# Reading a nanobody interface with Fic, one substitution at a time

A cysteine lay on a helix of the target, with an aspartate and a lysine about one turn away on either side. The target was Fic (filamentation induced by cAMP protein) from Pseudomonadota, possibly just one domain of it, and the binder was a 121-residue nanobody. All structures and binding effects described here were inferred by computation, not observed.

Target sequence: MLYMLDAVEKTAAEGITTIQDINSLLLDYKHCIRAKHKFYSQDLINNLFSYPYTKIEFVQHDLKVSRLTATRYLDVLAEDGLLVKRKFGRSNHYINEPLFRILTGEPPPTGE

Starting nanobody: QVQLQESGGGLEQPGGSLRLSCATSGVISRILIMGWYRQAPGKQRELVATFISRPYPTYADFVEGRFTISRDNAKNTVYLQMNGLRPEDTAVYYCHAMLREGEGDRADEYWGQGTQVTVSS

Predicted starting complex, target first:
């Protein structure tokens, strides 16, 4: 009985810590992007935190911008160090590396 | 008022090592980003290595495992250990941070004055 209760408490505490870490990271990204770029929007933040990676097509769809504009936004964020640009197969992925590490406990895969 | 001060640059031979440090002064409530950029003559400033909100660093591809960024959280100081130096690493290295100072709720960007690293035979 005490065994099981201790395990449940530990698992719940770990889940709460993960959520807190994601929220803290999201706020840091929001503050950094808003301070540096006029293209900041809540839709952009939501896109960057929906999955631990994003793509030009996702940003085009979510922000309703051209491919050229989406590419510019993502390349600028990669130059800032907020995203890591990696090629997987035929397409570039822009990885939110801190988010990937929070969710999986491991570094993101290196592309080719 | 927050200020960043780099040190540790200098002249080295190919294959040599240097350790850069960046000390932060002022009242800081939270460091959001802290790391290193470099700028070679005639080139744009480019990211070298950075911490983003978390303990795990991000490195530019050209680093190729040769440089290691580390931090001392008690001193709000970051270090860049540069091993296997190459002539193309010749640049001014800038400490960079985005942080909230004092009681402010807005992040601001800060740059150091730069430290010269020169790699030549």
């Amino acid at each position: 009985m005490l065994y099981m209760l201790d395990a449940v408490e530990k698992t719940a505490a770990e889940g709460i810590t993960t959520i807190q870490d994601i929220n803290s990271l999201l706020l840091d990204y929001k503050h950094c992007i808003r301070a540096k770029h006029k293209f900041y929007s809540q839709d952009l933040i939501n896109n960057l935190f929906s999955y631990p990676y994003t793509k030009i097509e996702f940003v085009q769809h979510d922000l309703k911008v051209s491919r050229l504009t989406a590419t510019r936004y993502l390349d600028v964020l990669a130059e800032d160090g907020l995203l890591v640009k990696r090629k997987f197969g035929r397409s570039n992925h822009y990885i939110n590396e801190p988010l990937f590490r929070i969710l999986t406990g491991e570094p993101p895969p290196t592309g080719e | 008022q927050v200020q960043l001060q780099e040190s540790g640059g200098g002249l080295e031979q190919p294959g040599g090592s240097l350790r850069l440090s960046c000390a932060t002064s002022g009242v800081i409530s939270r460091i959001l980003i802290m790391g290193w950029y470099r700028q070679a003559p005639g080139k744009q400033r480019e990211l070298v290595a950075t911490f983003i909100s978390r303990p795990y660093p991000t490195y530019a591809d050209f680093v190729e495992g040769r440089f290691t960024i580390s931090r001392d959280n008690a001193k709000n100081t970051v270090y860049l250990q540069m091993n296997g130096l190459r002539p193309e690493d010749t640049a001014v290295y800038y400490c960079h941070a985005m942080l909230r100072e004092g009681e402010g709720d807005r992040a601001d960007e800060y740059w150091g004055q730069g430290t010269q690293v020169t790699v030549s035979s």

Numbering runs sequentially along each chain rather than following an antibody scheme. Each mutant was built from, and compared with, the best design so far, called the template.

## I52W

For the I52W mutant, binding was expected to be on par with the template's. In the binder's CDR2, isoleucine had rested against target Y29, G81, L82 and P98. Tryptophan gave up G81 and added L25, D28 and C32, but binder I33 and S53 lost their packing. The larger ring seemingly just took over its neighbours' work, and I52 stayed.

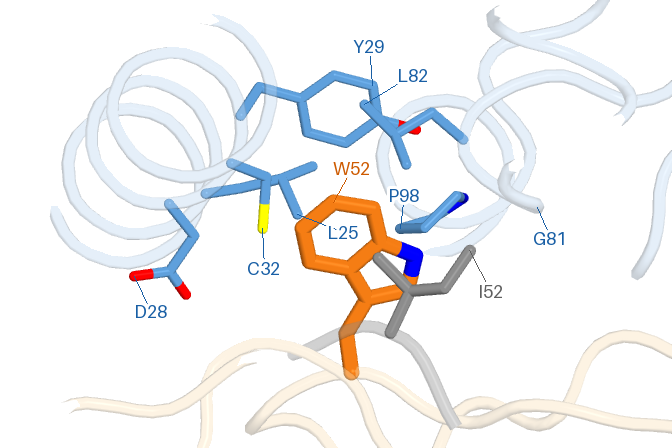
I52W, with the old side chain gray, the new one orange, and target L25, D28, Y29, C32, G81, L82 and P98 blue. Throughout, dashed lines are the polar contacts of just the one model drawn; a bond that most other predictions lack is treated as absent in the text.

## A107K

Once A107K was made, the binder was predicted to grip Fic far more loosely than the template did. This CDR3 alanine had sat against target H31, whereas the lysine mutant had no reliable placement. A long, charged side chain may not have fitted where a methyl group did.

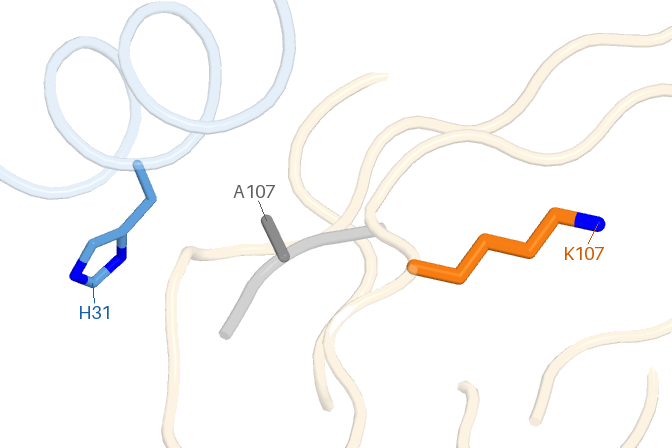
A107K laid onto the template's pose, beside target H31.

## R30H

Introduced into CDR1, R30H was a neutral change for predicted binding. Arginine had formed a hydrogen bond with target S24 and a salt bridge with D28. Histidine offered only a hydrogen bond to D28, which apparently sufficed. The template was unchanged.

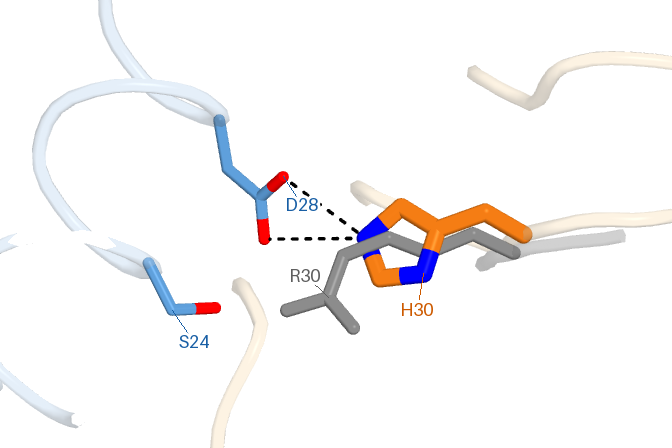
R30H with target S24 and D28.

## R30K

For R30K, expected binding was again level with the template's. Lysine preserved the positive charge and the salt bridge to target D28 but dropped the bond to S24, suggesting that this bond mattered little. Arginine was retained.

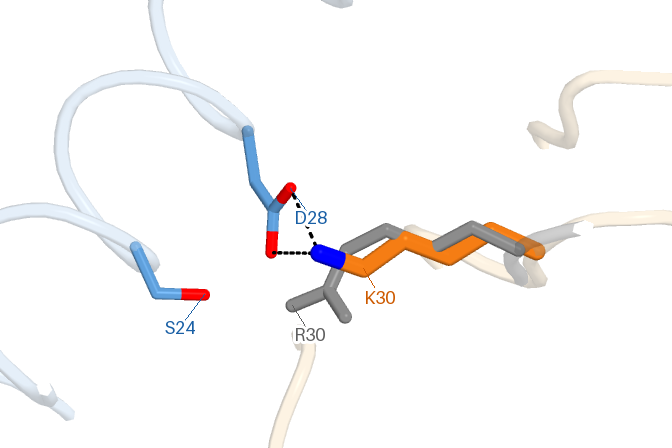
R30K near target S24 and D28.

## R30F

With R30F in place, the modelled grip was much looser than the template's, and no dependable complex emerged. Unlike arginine, histidine or lysine, phenylalanine cannot donate a side-chain hydrogen bond, so it probably made a poor neighbour for target D28.

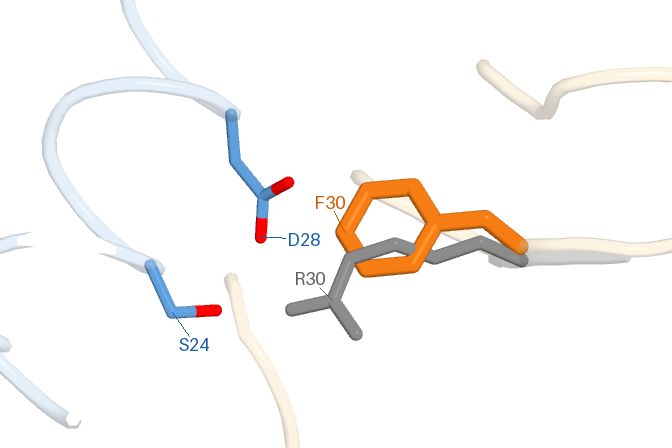
R30F overlaid on the template's pose, with target S24 and D28.

## L32F

In this binder, L32F was a predicted improvement for binding. The CDR1 leucine had touched target D28 and C32, and the broader phenylalanine reached H31 as well. Binder R30 let go of target S24 and D28, while binder R100 picked up a salt bridge to D28 and binder D105 paired with target R34. The gain could have come from the ring's packing, the rearranged charges or both. This mutant became the template.

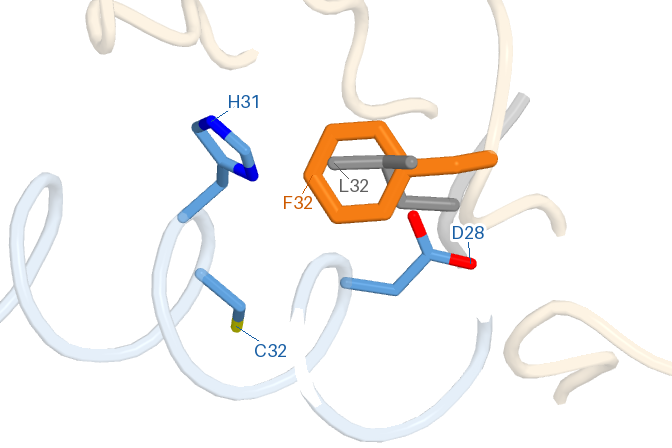
L32F with target D28, H31 and C32.

## F32E

For F32E, binding was expected to be far weaker than the new template's. The ring had covered target D28, H31 and C32, but with glutamate the binder found no convincing position. Repulsion from D28 and lost nonpolar surface were plausible causes.

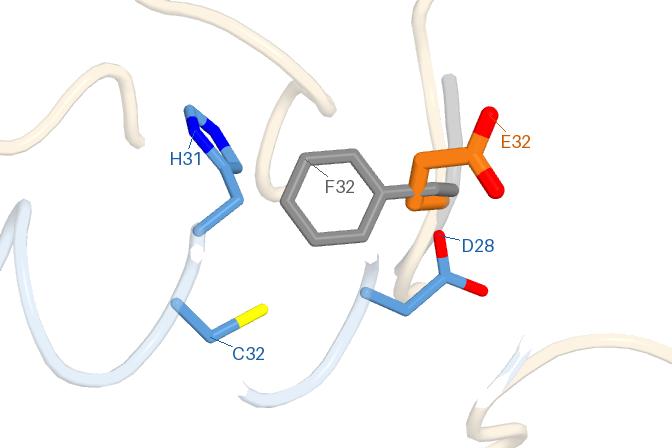
F32E beside target D28, H31 and C32.

## T58I

Once T58I was made, the binder was predicted to hold Fic far more tightly than the template did. In CDR2, threonine and isoleucine alike only grazed target G81, V84 and E97, so direct contacts did not explain the large gain. Elsewhere, binder R30 regained its salt bridge, binder D105 lost its own, and binder F32 slipped off target H31. The template became L32F+T58I.

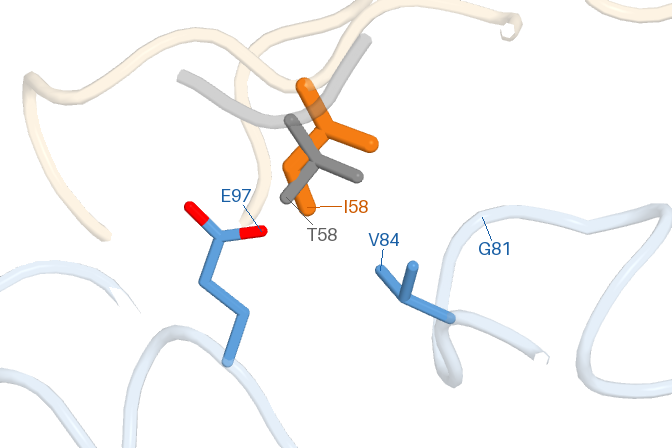
T58I with target G81, V84 and E97.

## I33L

Introduced into CDR1, I33L was a large setback for computed binding. Isoleucine had pressed against target C32, which leucine merely brushed. Binder F32 also lost that cysteine, although CDR2 gained some packing. Moving the side chain's branch point may have spoiled a close fit around target C32.

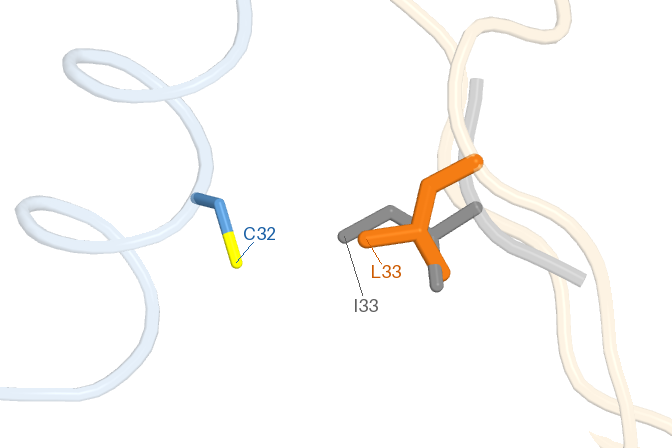
I33L beside target C32.

## F32H

For F32H, predicted binding fell far below the template's. Phenylalanine had leaned on target D28 and C32, whereas the histidine mutant could not be placed with confidence. A smaller, more polar ring apparently suited this surface poorly.

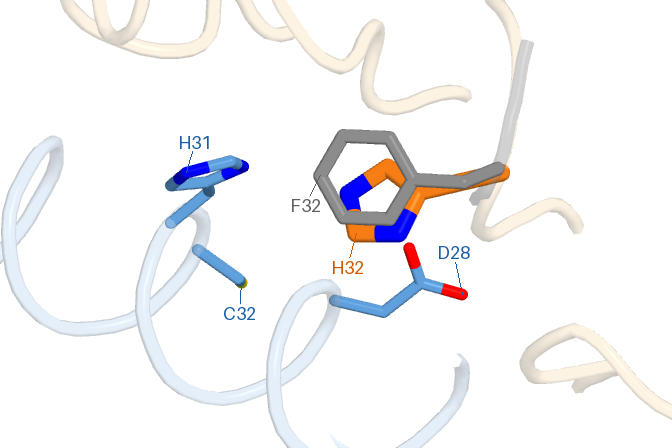
F32H with target D28, H31 and C32.

## R100T

With R100T made, the binder was expected to grip much more loosely than the template. This CDR3 arginine had paired with target D28 and lain against H31. Threonine lacked both the charge and the reach, which might explain why no trustworthy pose emerged on this template.

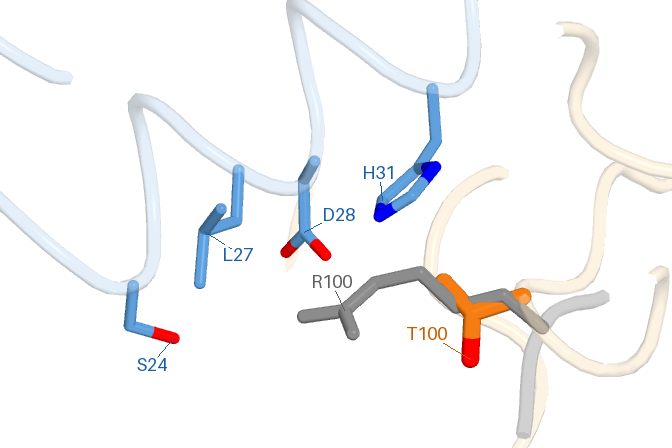
R100T laid onto the template's pose, with target S24, L27, D28 and H31.

## E109K

Placed in CDR3, E109K was a severe setback for predicted binding. Glutamate had lain along target K36 and formed a salt bridge with it. The mutant had no reliable binding mode, probably because attraction had turned into repulsion.

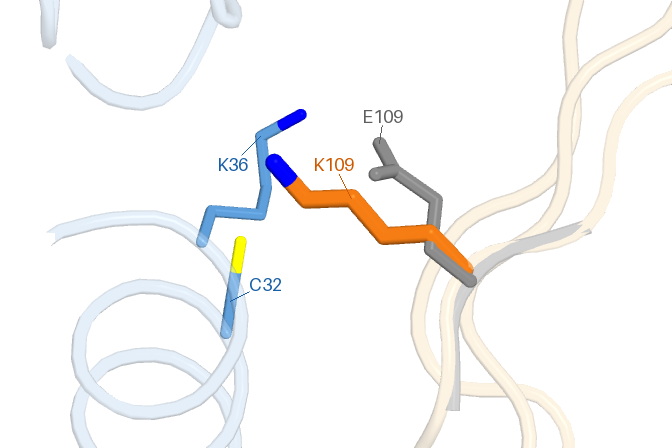
E109K overlaid on the template's pose, with target C32 and K36.

## F32L

For the reversion F32L, binding was expected to be far weaker than the template's. Leucine still met target D28 and C32, but binder R100 lost its hold on D28 and H31. Phenylalanine's advantage here may have been indirect, through positioning that arginine.

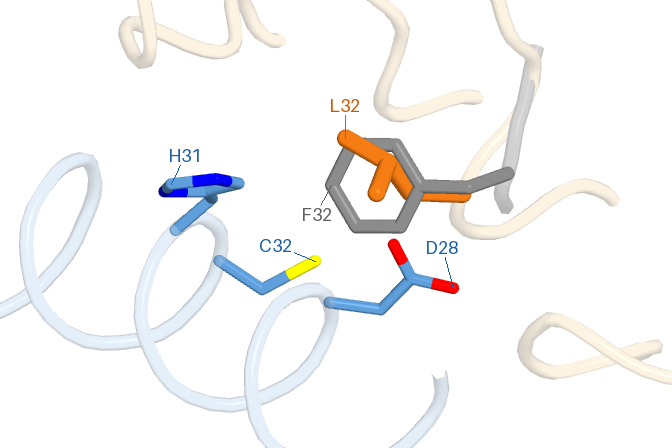
F32L with target D28, H31 and C32.

## F32Y

Once F32Y was made, the computed grip was far looser than the template's. Tyrosine kept target D28 and C32 and even added H31. However, binder R100 again lost its contacts, and binder D105 lost a backbone hydrogen bond to target H31. The extra hydroxyl perhaps disturbed CDR3.

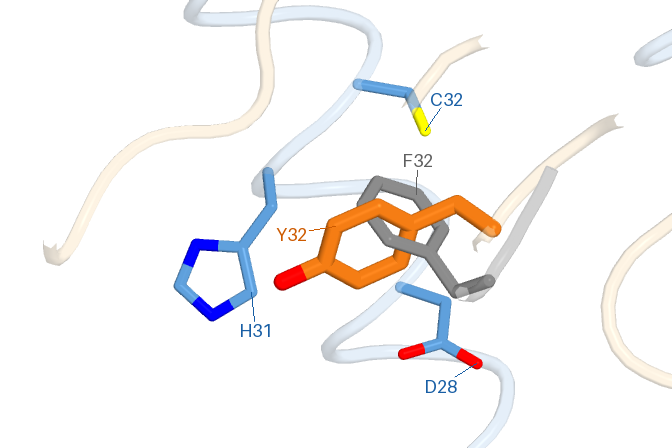
F32Y near target D28, H31 and C32.

## P55K

Introduced into CDR2, P55K was an improvement for modelled binding. Proline had made no lasting contact, and lysine only skimmed target D21. Binder F32, I52 and Y56 gained packing against target H31, P98 and L25, respectively, while I52 left target G81 and L82 and binder R30 lost its salt bridge. Removing proline may have let the loop resettle, perhaps helped by a positive charge near D21. The template became L32F+P55K+T58I.

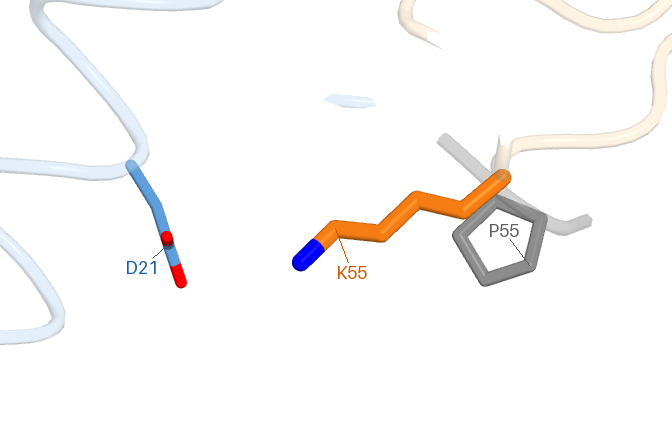
P55K beside target D21.

## F32L again

For F32L on this template, expected binding was about unchanged. Leucine reached target D28, H31 and C32, just as phenylalanine had. Binder R30 recovered its bonds to target S24 and D28, possibly offsetting CDR3's losses at H31. The cost of this substitution thus seemed to depend on its background. F32 stayed.

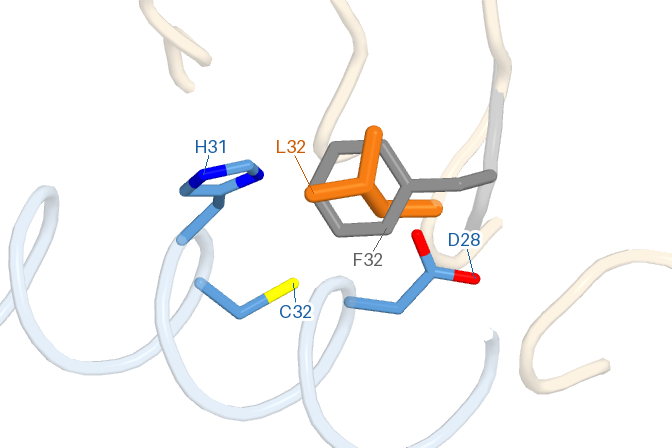
F32L beside target D28, H31 and C32.

## R100G

With R100G in place, the binder was predicted to grip about as tightly as the template. By now the arginine only rested on target H31, without its earlier salt bridge, so there was probably less to lose than with R100T. Glycine made no persistent contact, and binder R30 paired with target D28 again. The substitution was not carried forward.

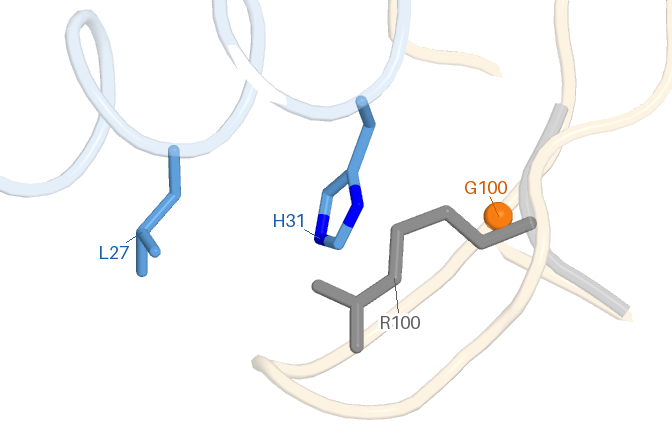
R100G with target L27 and H31.

## F32K

In this binder, F32K was a major setback for predicted binding. Where the ring had covered target D28, H31 and C32, lysine scarcely reached D28. The binder shifted, and its framework residue D61 lost a salt bridge to target R86. A charge opposite to D28's was apparently no replacement for nonpolar packing.

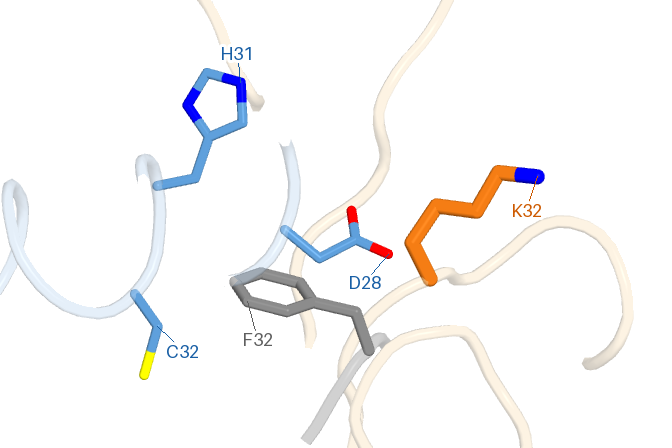
F32K near target D28, H31 and C32.

## D105E

For D105E, binding was expected to match the template's. Both acids in this CDR3 position formed a salt bridge with target R34 and a backbone hydrogen bond with H31. The longer glutamate also paired with target K30 and moved its packing from R34 to H31. Greater flexibility may have cancelled the value of the added ion pair, and aspartate remained.

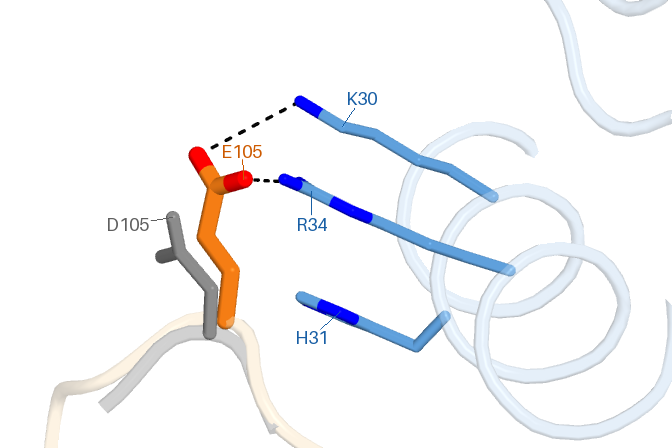
D105E with target K30, H31 and R34.

## The final design

The best design was L32F+P55K+T58I. It was predicted to bind far better than the starting nanobody, and its interface was modelled with confidence.

Final sequence: QVQLQESGGGLEQPGGSLRLSCATSGVISRIFIMGWYRQAPGKQRELVATFISRKYPIYADFVEGRFTISRDNAKNTVYLQMNGLRPEDTAVYYCHAMLREGEGDRADEYWGQGTQVTVSS

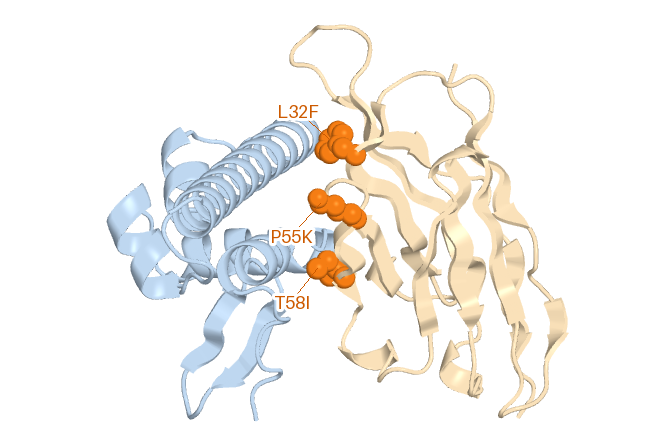
The whole final complex, with Fic pale blue, the nanobody pale orange and the side chains that differ from the start as orange spheres.

## What Fic wanted from a binder

The predictions favored closely fitted nonpolar side chains around target H31 and C32. At binder position 32, phenylalanine was the most dependable choice. Leucine matched it only once K55 was present, while glutamate, lysine, histidine and tyrosine were all costly. Binder position 33 preferred isoleucine to leucine, and position 107 preferred alanine to lysine.

In CDR2, the predictions favored lysine over proline at 55 and isoleucine over threonine at 58. In the final model, binder I58 lay against target G81, V84, E97 and P98, and binder I52 and Y56 joined it around P98.

Complementary charges surrounded these patches: binder E109 with target K36, binder D105 with target R34, and binder D61 with target R86. Either acid served at 105, and arginine, lysine or histidine served at binder position 30. The predictions argued against reversing the charge at 109, putting phenylalanine at 30, or removing binder R100 while it was paired with target D28.